Mutating a minibinder against a bacterial PadR family regulator

The site on this target, a bacterial DNA-binding transcriptional regulator of the PadR family, poses a mixed chemical problem. Leucines and aromatic rings offer greasy surface to bury, but they lie among arginines, acidic side chains and loop backbone. A binder has to cover the first kind of surface while compensating any polar groups that it takes out of water.

Target sequence: MREFLRGAVRLHILHHAAEQEIHGAWMTEELARHGYAISPGTLYPTLHRLEAEGLLTSEQRTVDGRVRRVYRATEAGRAALAEDRRALAELARELLPDLD

Starting binder sequence: SLNVSSEQKWAFLDQLLRKIVKKNGISQSDFMRILRRAMEAAGDDDDDDDETVFSDIVDALKEQLGEDSEDVRLLERVWRRLNA

The binder has 84 residues and four helices. All structures and binding outcomes here are a computer model's predictions, not measurements. Each mutant is compared with the parent, the best design at that point. Residues of the target are always marked as such, and all others belong to the binder.

1. Leu74 to Tyr changes a helix 4 residue that rests against target Leu96. The mutation is predicted to be harmful. The tyrosine reaches target Leu96 and Leu99 and hydrogen-bonds to the backbone of target Leu95 and Leu96. These added contacts do not explain the result, and they show that touching more of the target need not improve a design.

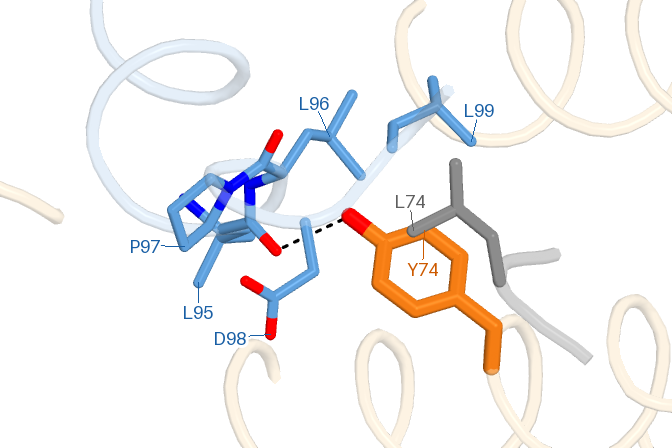
Leu74 to Tyr near target Leu95, Leu96 and Leu99, with the old side chain gray, the new one orange and target residues blue. These views use one predicted model apiece and draw its polar contacts as dashes; only those that persist from model to model count as bonds in the text.

2. Met39 to Asp puts an acid in helix 2, where the methionine lies against target Leu5. This mutant ranks far higher and becomes the parent. Asp39 forms a salt bridge and a backbone hydrogen bond with target Arg2, while Ala11 gains contact with target Gly7, and Ile57 with target Phe4. Pairing with the arginine is probably worth more than the old hydrophobic contact.

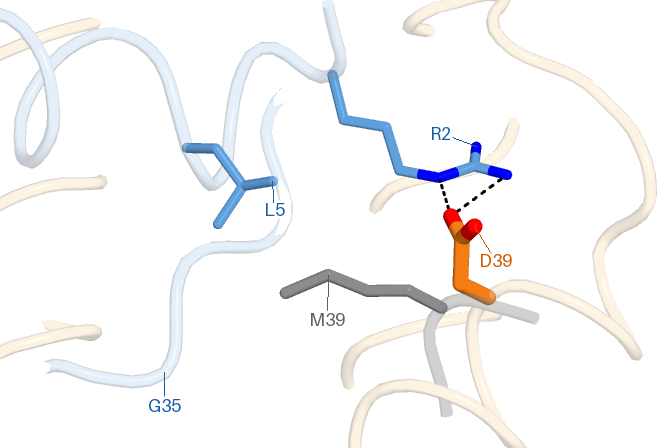
Met39 to Asp, with target Arg2, Leu5 and Gly35.

3. Met32 to Gly removes a helix 2 side chain that covers target Gly35. The change is expected to hurt badly. Gly32 only grazes that residue, and the salt bridge from Asp39 to target Arg2 is lost. Glycine may cost both packing against the target loop and stability in the helix that carries Asp39.

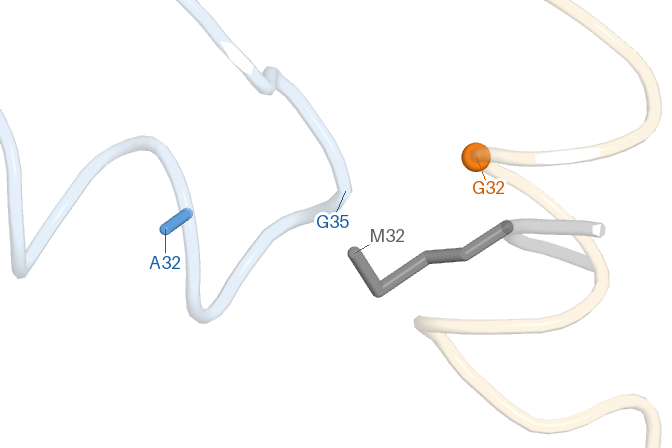
Met32 to Gly beside target Ala32 and Gly35.

4. Asp14 to Phe replaces a helix 1 residue that touches target Ala8 and hydrogen-bonds to target Tyr36. The prediction is strongly deleterious. The ring contacts target Phe4, Leu5, Ala8 and Tyr36, but cannot keep the hydrogen bond. Extra hydrophobic surface seems a poor exchange for that bond, and the bulk may also shift the binder.

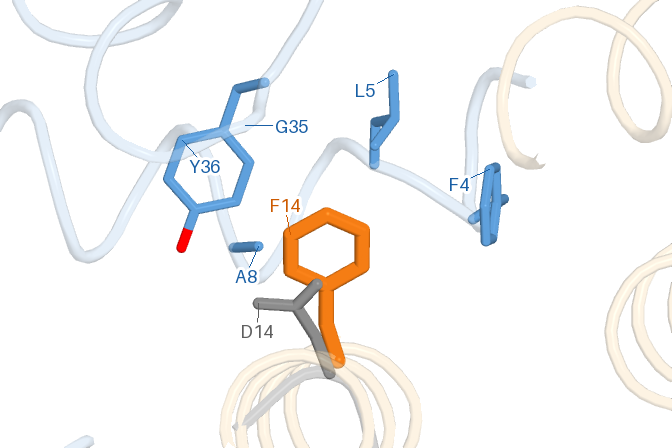
Asp14 to Phe among target Phe4, Leu5, Ala8 and Tyr36.

5. Gly43 to Gln adds a side chain in the loop after helix 2, where the glycine just brushes target Arg2. The mutant ranks lower. Gln43 finds no lasting partner, and Asp50 loses its contacts with target Arg2 and Glu3, although new contacts appear elsewhere. The loop may need the backbone freedom of glycine to position its neighbors.

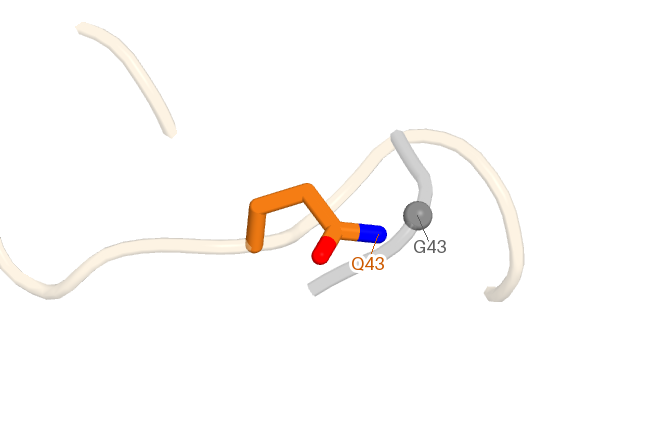
Gly43 to Gln, with the old binder laid onto the new pose and no target residue near enough to draw.

6. Arg18 to Gly strips helix 1 of a side chain that lies along target Tyr36 and hydrogen-bonds to it and to the backbone of target His34. This is predicted to be very harmful. Gly18 makes no steady contact, and the Asp39 salt bridge also disappears. The arginine likely fastens helix 1 to this part of the target.

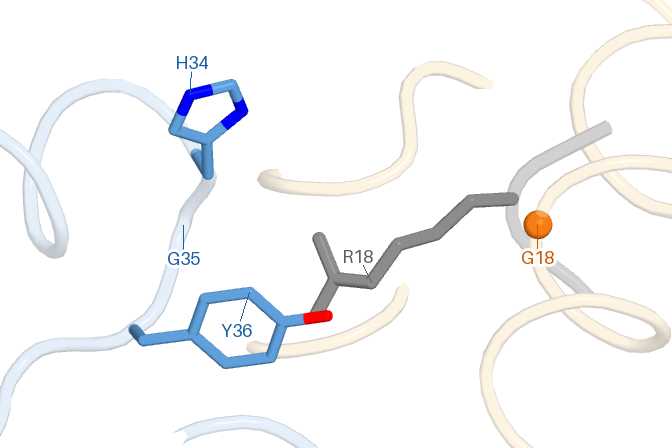
Arg18 to Gly, with target His34, Gly35 and Tyr36.

7. Val4 to Ile enlarges a residue in the N-terminal loop that sits against target Leu91. The mutant ranks far lower. Ile4 still meets that leucine, but Leu2 loses target Glu94, and Asp50 loses contacts with target Arg2 and Glu3. Space may be tight enough here that one more carbon disturbs how the binder sits.

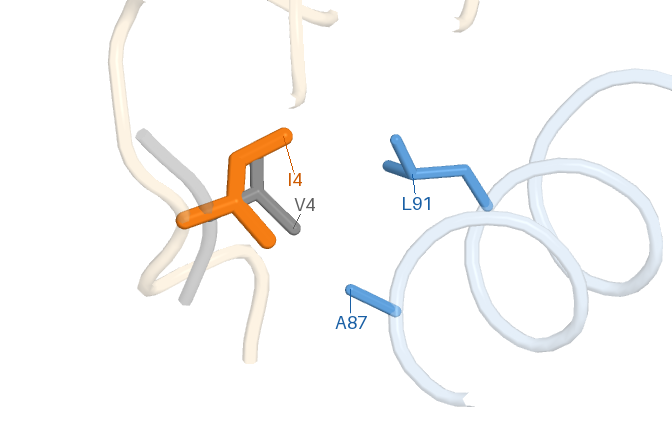
Val4 to Ile next to target Ala87 and Leu91.

8. Ala42 to Thr alters a helix 2 position in marginal contact with target Arg2. It is expected to hurt. Thr42 only skims target Met1, and target Arg2 loses its salt bridge to Asp39 and its contact with Asp50. A beta-branched side chain, less suited to a helix than alanine, may unsettle the arrangement around that arginine.

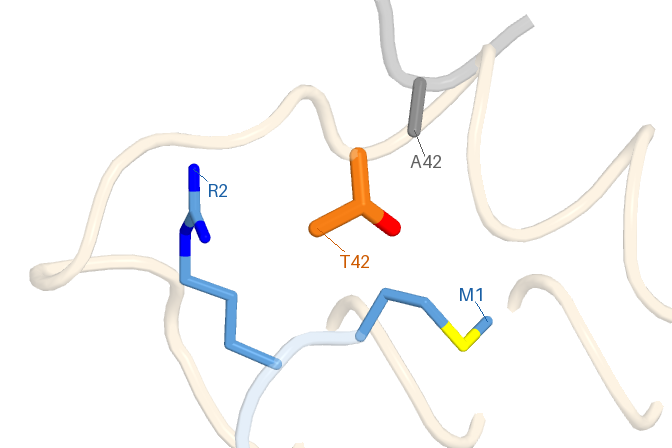
Ala42 to Thr, with target Met1 and Arg2.

9. Leu16 to Gln, Arg18 to Glu and Asp44 to Gly come together. In helix 1, Leu16 touches target Leu96 and Arg18 bonds to target His34 and Tyr36, while loop residue Asp44 grazes target Arg2. The combination is predicted to be strongly deleterious. The binder cannot be placed reliably, so its new contacts are unknown. Losing Arg18 is a plausible cause, given mutant 6, but the effects cannot be separated.

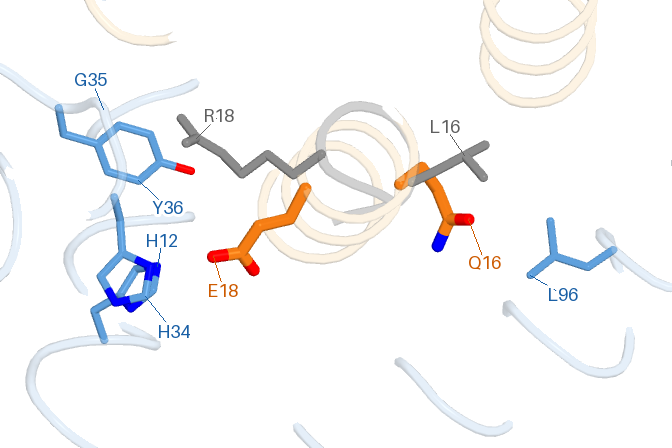
Arg18 to Glu and Leu16 to Gln, with target His34, Tyr36 and Leu96.

10. Phe12 to Met and Leu17 to Phe in helix 1 accompany Asp45 to Trp in a loop. Phe12 nestles among target Leu88, Leu91, Ala92, Leu95 and Leu96, Leu17 brushes target Phe4, and Asp45 has no steady partner. The mutant ranks far below the parent. No trustworthy bound arrangement emerges. Taking the ring out of the leucine patch could be responsible, though either other mutation may contribute.

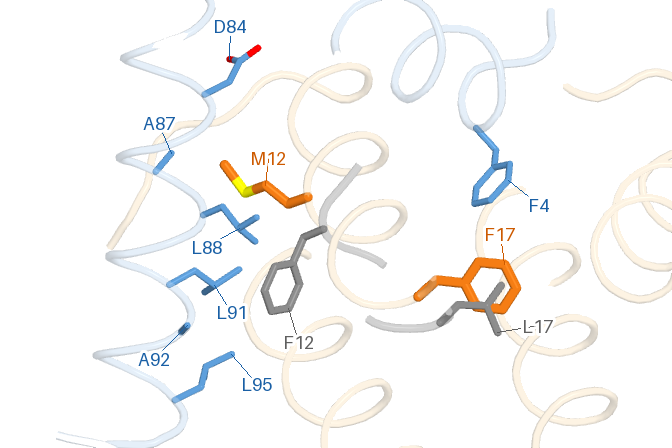
Phe12 to Met and Leu17 to Phe, with target Phe4, Leu88, Leu91 and Leu95.

11. Leu2 to Ala, Asp45 to Thr and Asp47 to Glu all fall in loops. Leu2 contacts target Leu91 and Glu94, Asp45 has no regular contact, and Asp47 forms a salt bridge with target Arg6. Together they are expected to hurt considerably. Neither Ala2 nor Thr45 holds on to the target, and Glu47 trades the salt bridge for a faint contact with target Arg2. Lost packing and lost charge pairing may both matter.

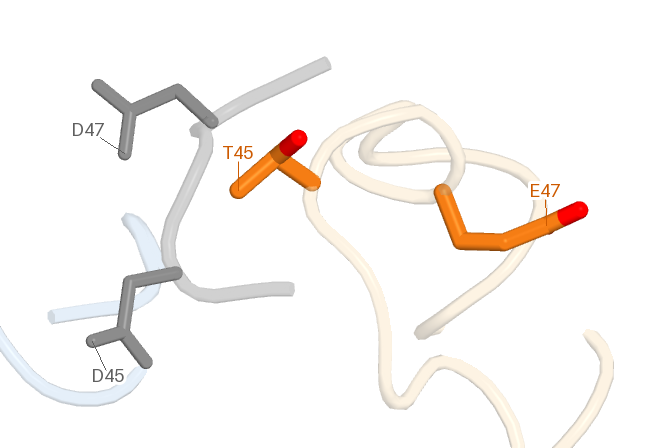
Asp47 to Glu and Asp45 to Thr, with the old binder overlaid on the new pose and no target residue within drawing range.

12. Leu2 to Ala is now combined with Gln8 to Glu and Asp14 to Glu in helix 1. Leu2 lies against target Leu91 and Glu94, while Gln8 hydrogen-bonds to target Asp84, and Asp14 to target Tyr36. The set is predicted to be very harmful. The binder's position is too uncertain for contacts to be read. Glu8 might repel target Asp84, but no mutation can be blamed alone.

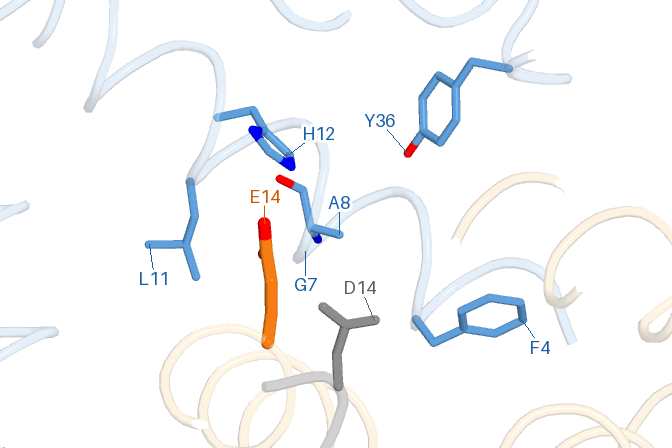
Asp14 to Glu, with target Phe4, Ala8, Leu11 and Tyr36.

13. Arg18 to His puts a shorter side chain where the arginine bonds to target Tyr36 and the backbone of target His34. This mutant ranks much lower. His18 still leans on the tyrosine, but the hydrogen bonds are gone. Taken with mutant 6, this suggests that contact alone is insufficient, and that the reach and hydrogen-bond donors of arginine matter.

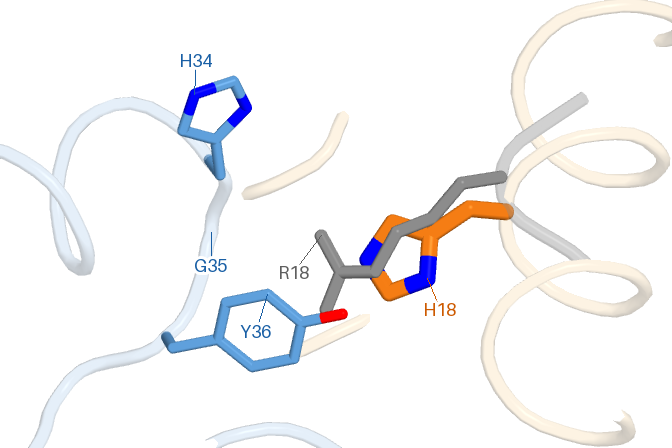
Arg18 to His beside target His34, Gly35 and Tyr36.

14. Val4 to Ala trims the loop residue that meets target Leu91. The mutation is predicted to be beneficial, and it joins Asp39 in the new parent. Ala4 touches the same leucine, so the contacts offer no explanation. Since alanine ranks above valine and isoleucine far below it, a small side chain may let the loop settle more comfortably.

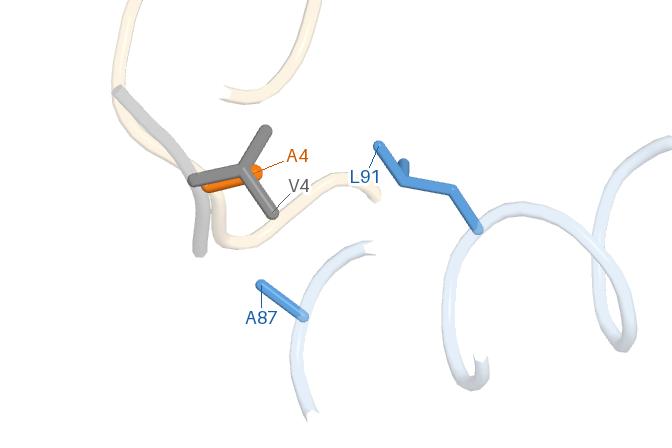
Val4 to Ala next to target Ala87 and Leu91.

15. Leu2 to Phe, Ser6 to Pro and Asp49 to Gly change the N-terminal loop, helix 1 and helix 3, respectively. In this parent Leu2 touches target Leu91 and Leu95, Ser6 hydrogen-bonds to target Glu3, and Asp49 skims target Arg2. The combination is expected to help, and all three mutations are carried forward. Phe2 spans target Leu91, Glu94 and Leu95, Pro6 gives up the hydrogen bond, and Gly49 remains peripheral. Broader coverage by the ring is a possible reason, but its effect is not isolated.

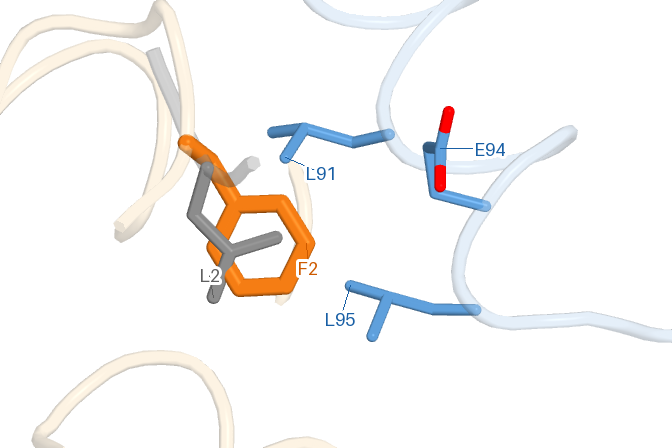
Leu2 to Phe, with target Leu91, Glu94 and Leu95.

16. Phe12 to Leu shrinks the helix 1 residue surrounded by target Leu88, Leu91, Ala92, Leu95 and Leu96. The change is predicted to be highly deleterious. The model no longer settles on a dependable placement for the binder. Because this mutation stands alone, it suggests that hydrophobicity is not enough, and that the patch needs the size and shape of the ring.

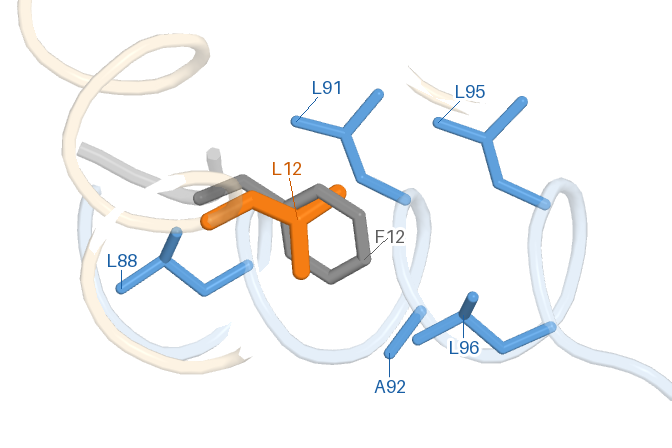
Phe12 to Leu among target Leu88, Leu91, Ala92, Leu95 and Leu96.

17. Asp39 to Lys reverses the charge of the helix 2 residue paired with target Arg2. The mutant ranks lower. Lys39 hardly meets the arginine, the salt bridge and backbone hydrogen bond vanish, and Leu17 and Ile57 lose target Phe4. As in mutant 2, charge complementarity is the likely explanation.

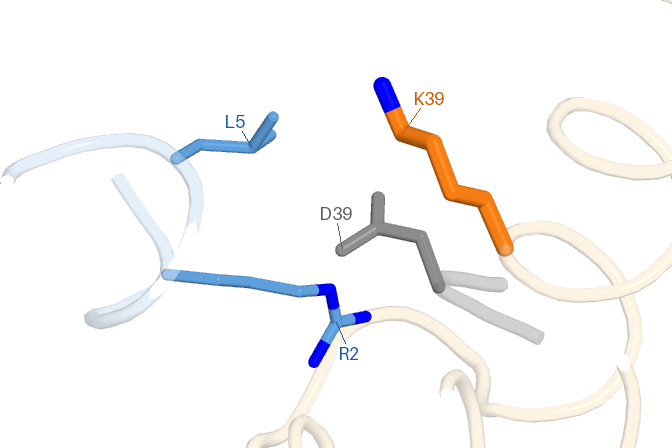
Asp39 to Lys, with target Arg2 and Leu5.

18. Asp14 to Val places a small hydrophobic residue where the aspartate touches target Ala8 and bonds to target Tyr36. It is predicted to be harmful. Val14 contacts target Leu5, Ala8 and Tyr36, but the tyrosine loses its hydrogen bonds to position 14 and to Arg18. Together with mutant 4, this points to a polar network that greasy contacts do not replace.

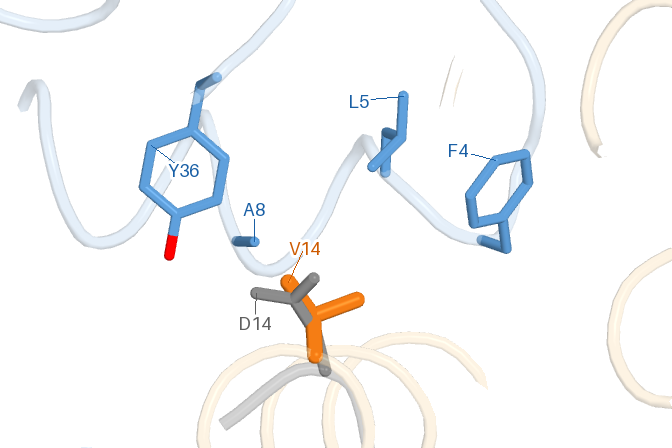
Asp14 to Val among target Phe4, Leu5, Ala8 and Tyr36.

The best design overall is mutant 15, which carries Leu2 to Phe, Val4 to Ala, Ser6 to Pro, Met39 to Asp and Asp49 to Gly. It ranks far higher than the starting binder, and its interface is predicted with confidence.

Final binder sequence: SFNASPEQKWAFLDQLLRKIVKKNGISQSDFMRILRRADEAAGDDDDDGDETVFSDIVDALKEQLGEDSEDVRLLERVWRRLNA

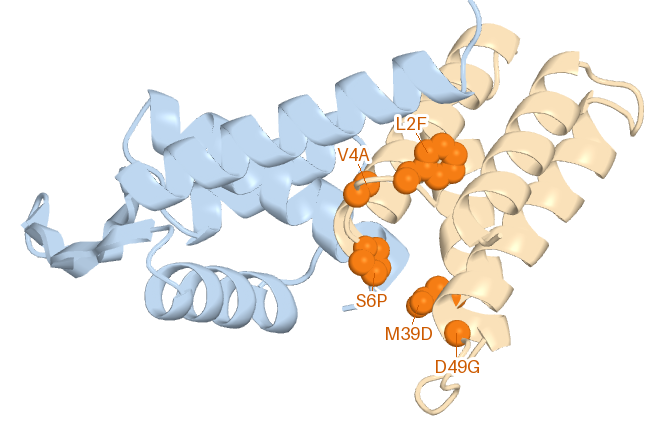
The whole final complex, with the target pale blue, the binder pale orange and side chains that differ from the start shown as orange spheres.

The predictions favor a binder that matches three regions of this target. On the hydrophobic stretch from target Leu88 to Leu96, they favor the aromatic ring of Phe12 and a small residue at position 4, with Leu16, Leu74, Val78 and Leu82 adding nonpolar cover. Phe2 fits here too, although its support comes only from a combined mutant. Around target Gly35 and Tyr36, they favor hydrogen bonds from a short acid, Asp14, and a long donor, Arg18, with Met32 lying against the target loop. At the target's N-terminus, they favor an acid at position 39 facing target Arg2, while Trp10, Leu17, Phe54 and Ile57 gather around target Phe4.

The same predictions argue against extra bulk at position 4, tyrosine at 74, a smaller side chain at 12, 18 or 32, hydrophobic replacements at 14 and a positive charge at 39. They also favor keeping Ala42 and Gly43 small. Across this site, additional contact is generally a poor trade when it costs a well-placed hydrogen bond to target Tyr36 or the salt bridge to target Arg2.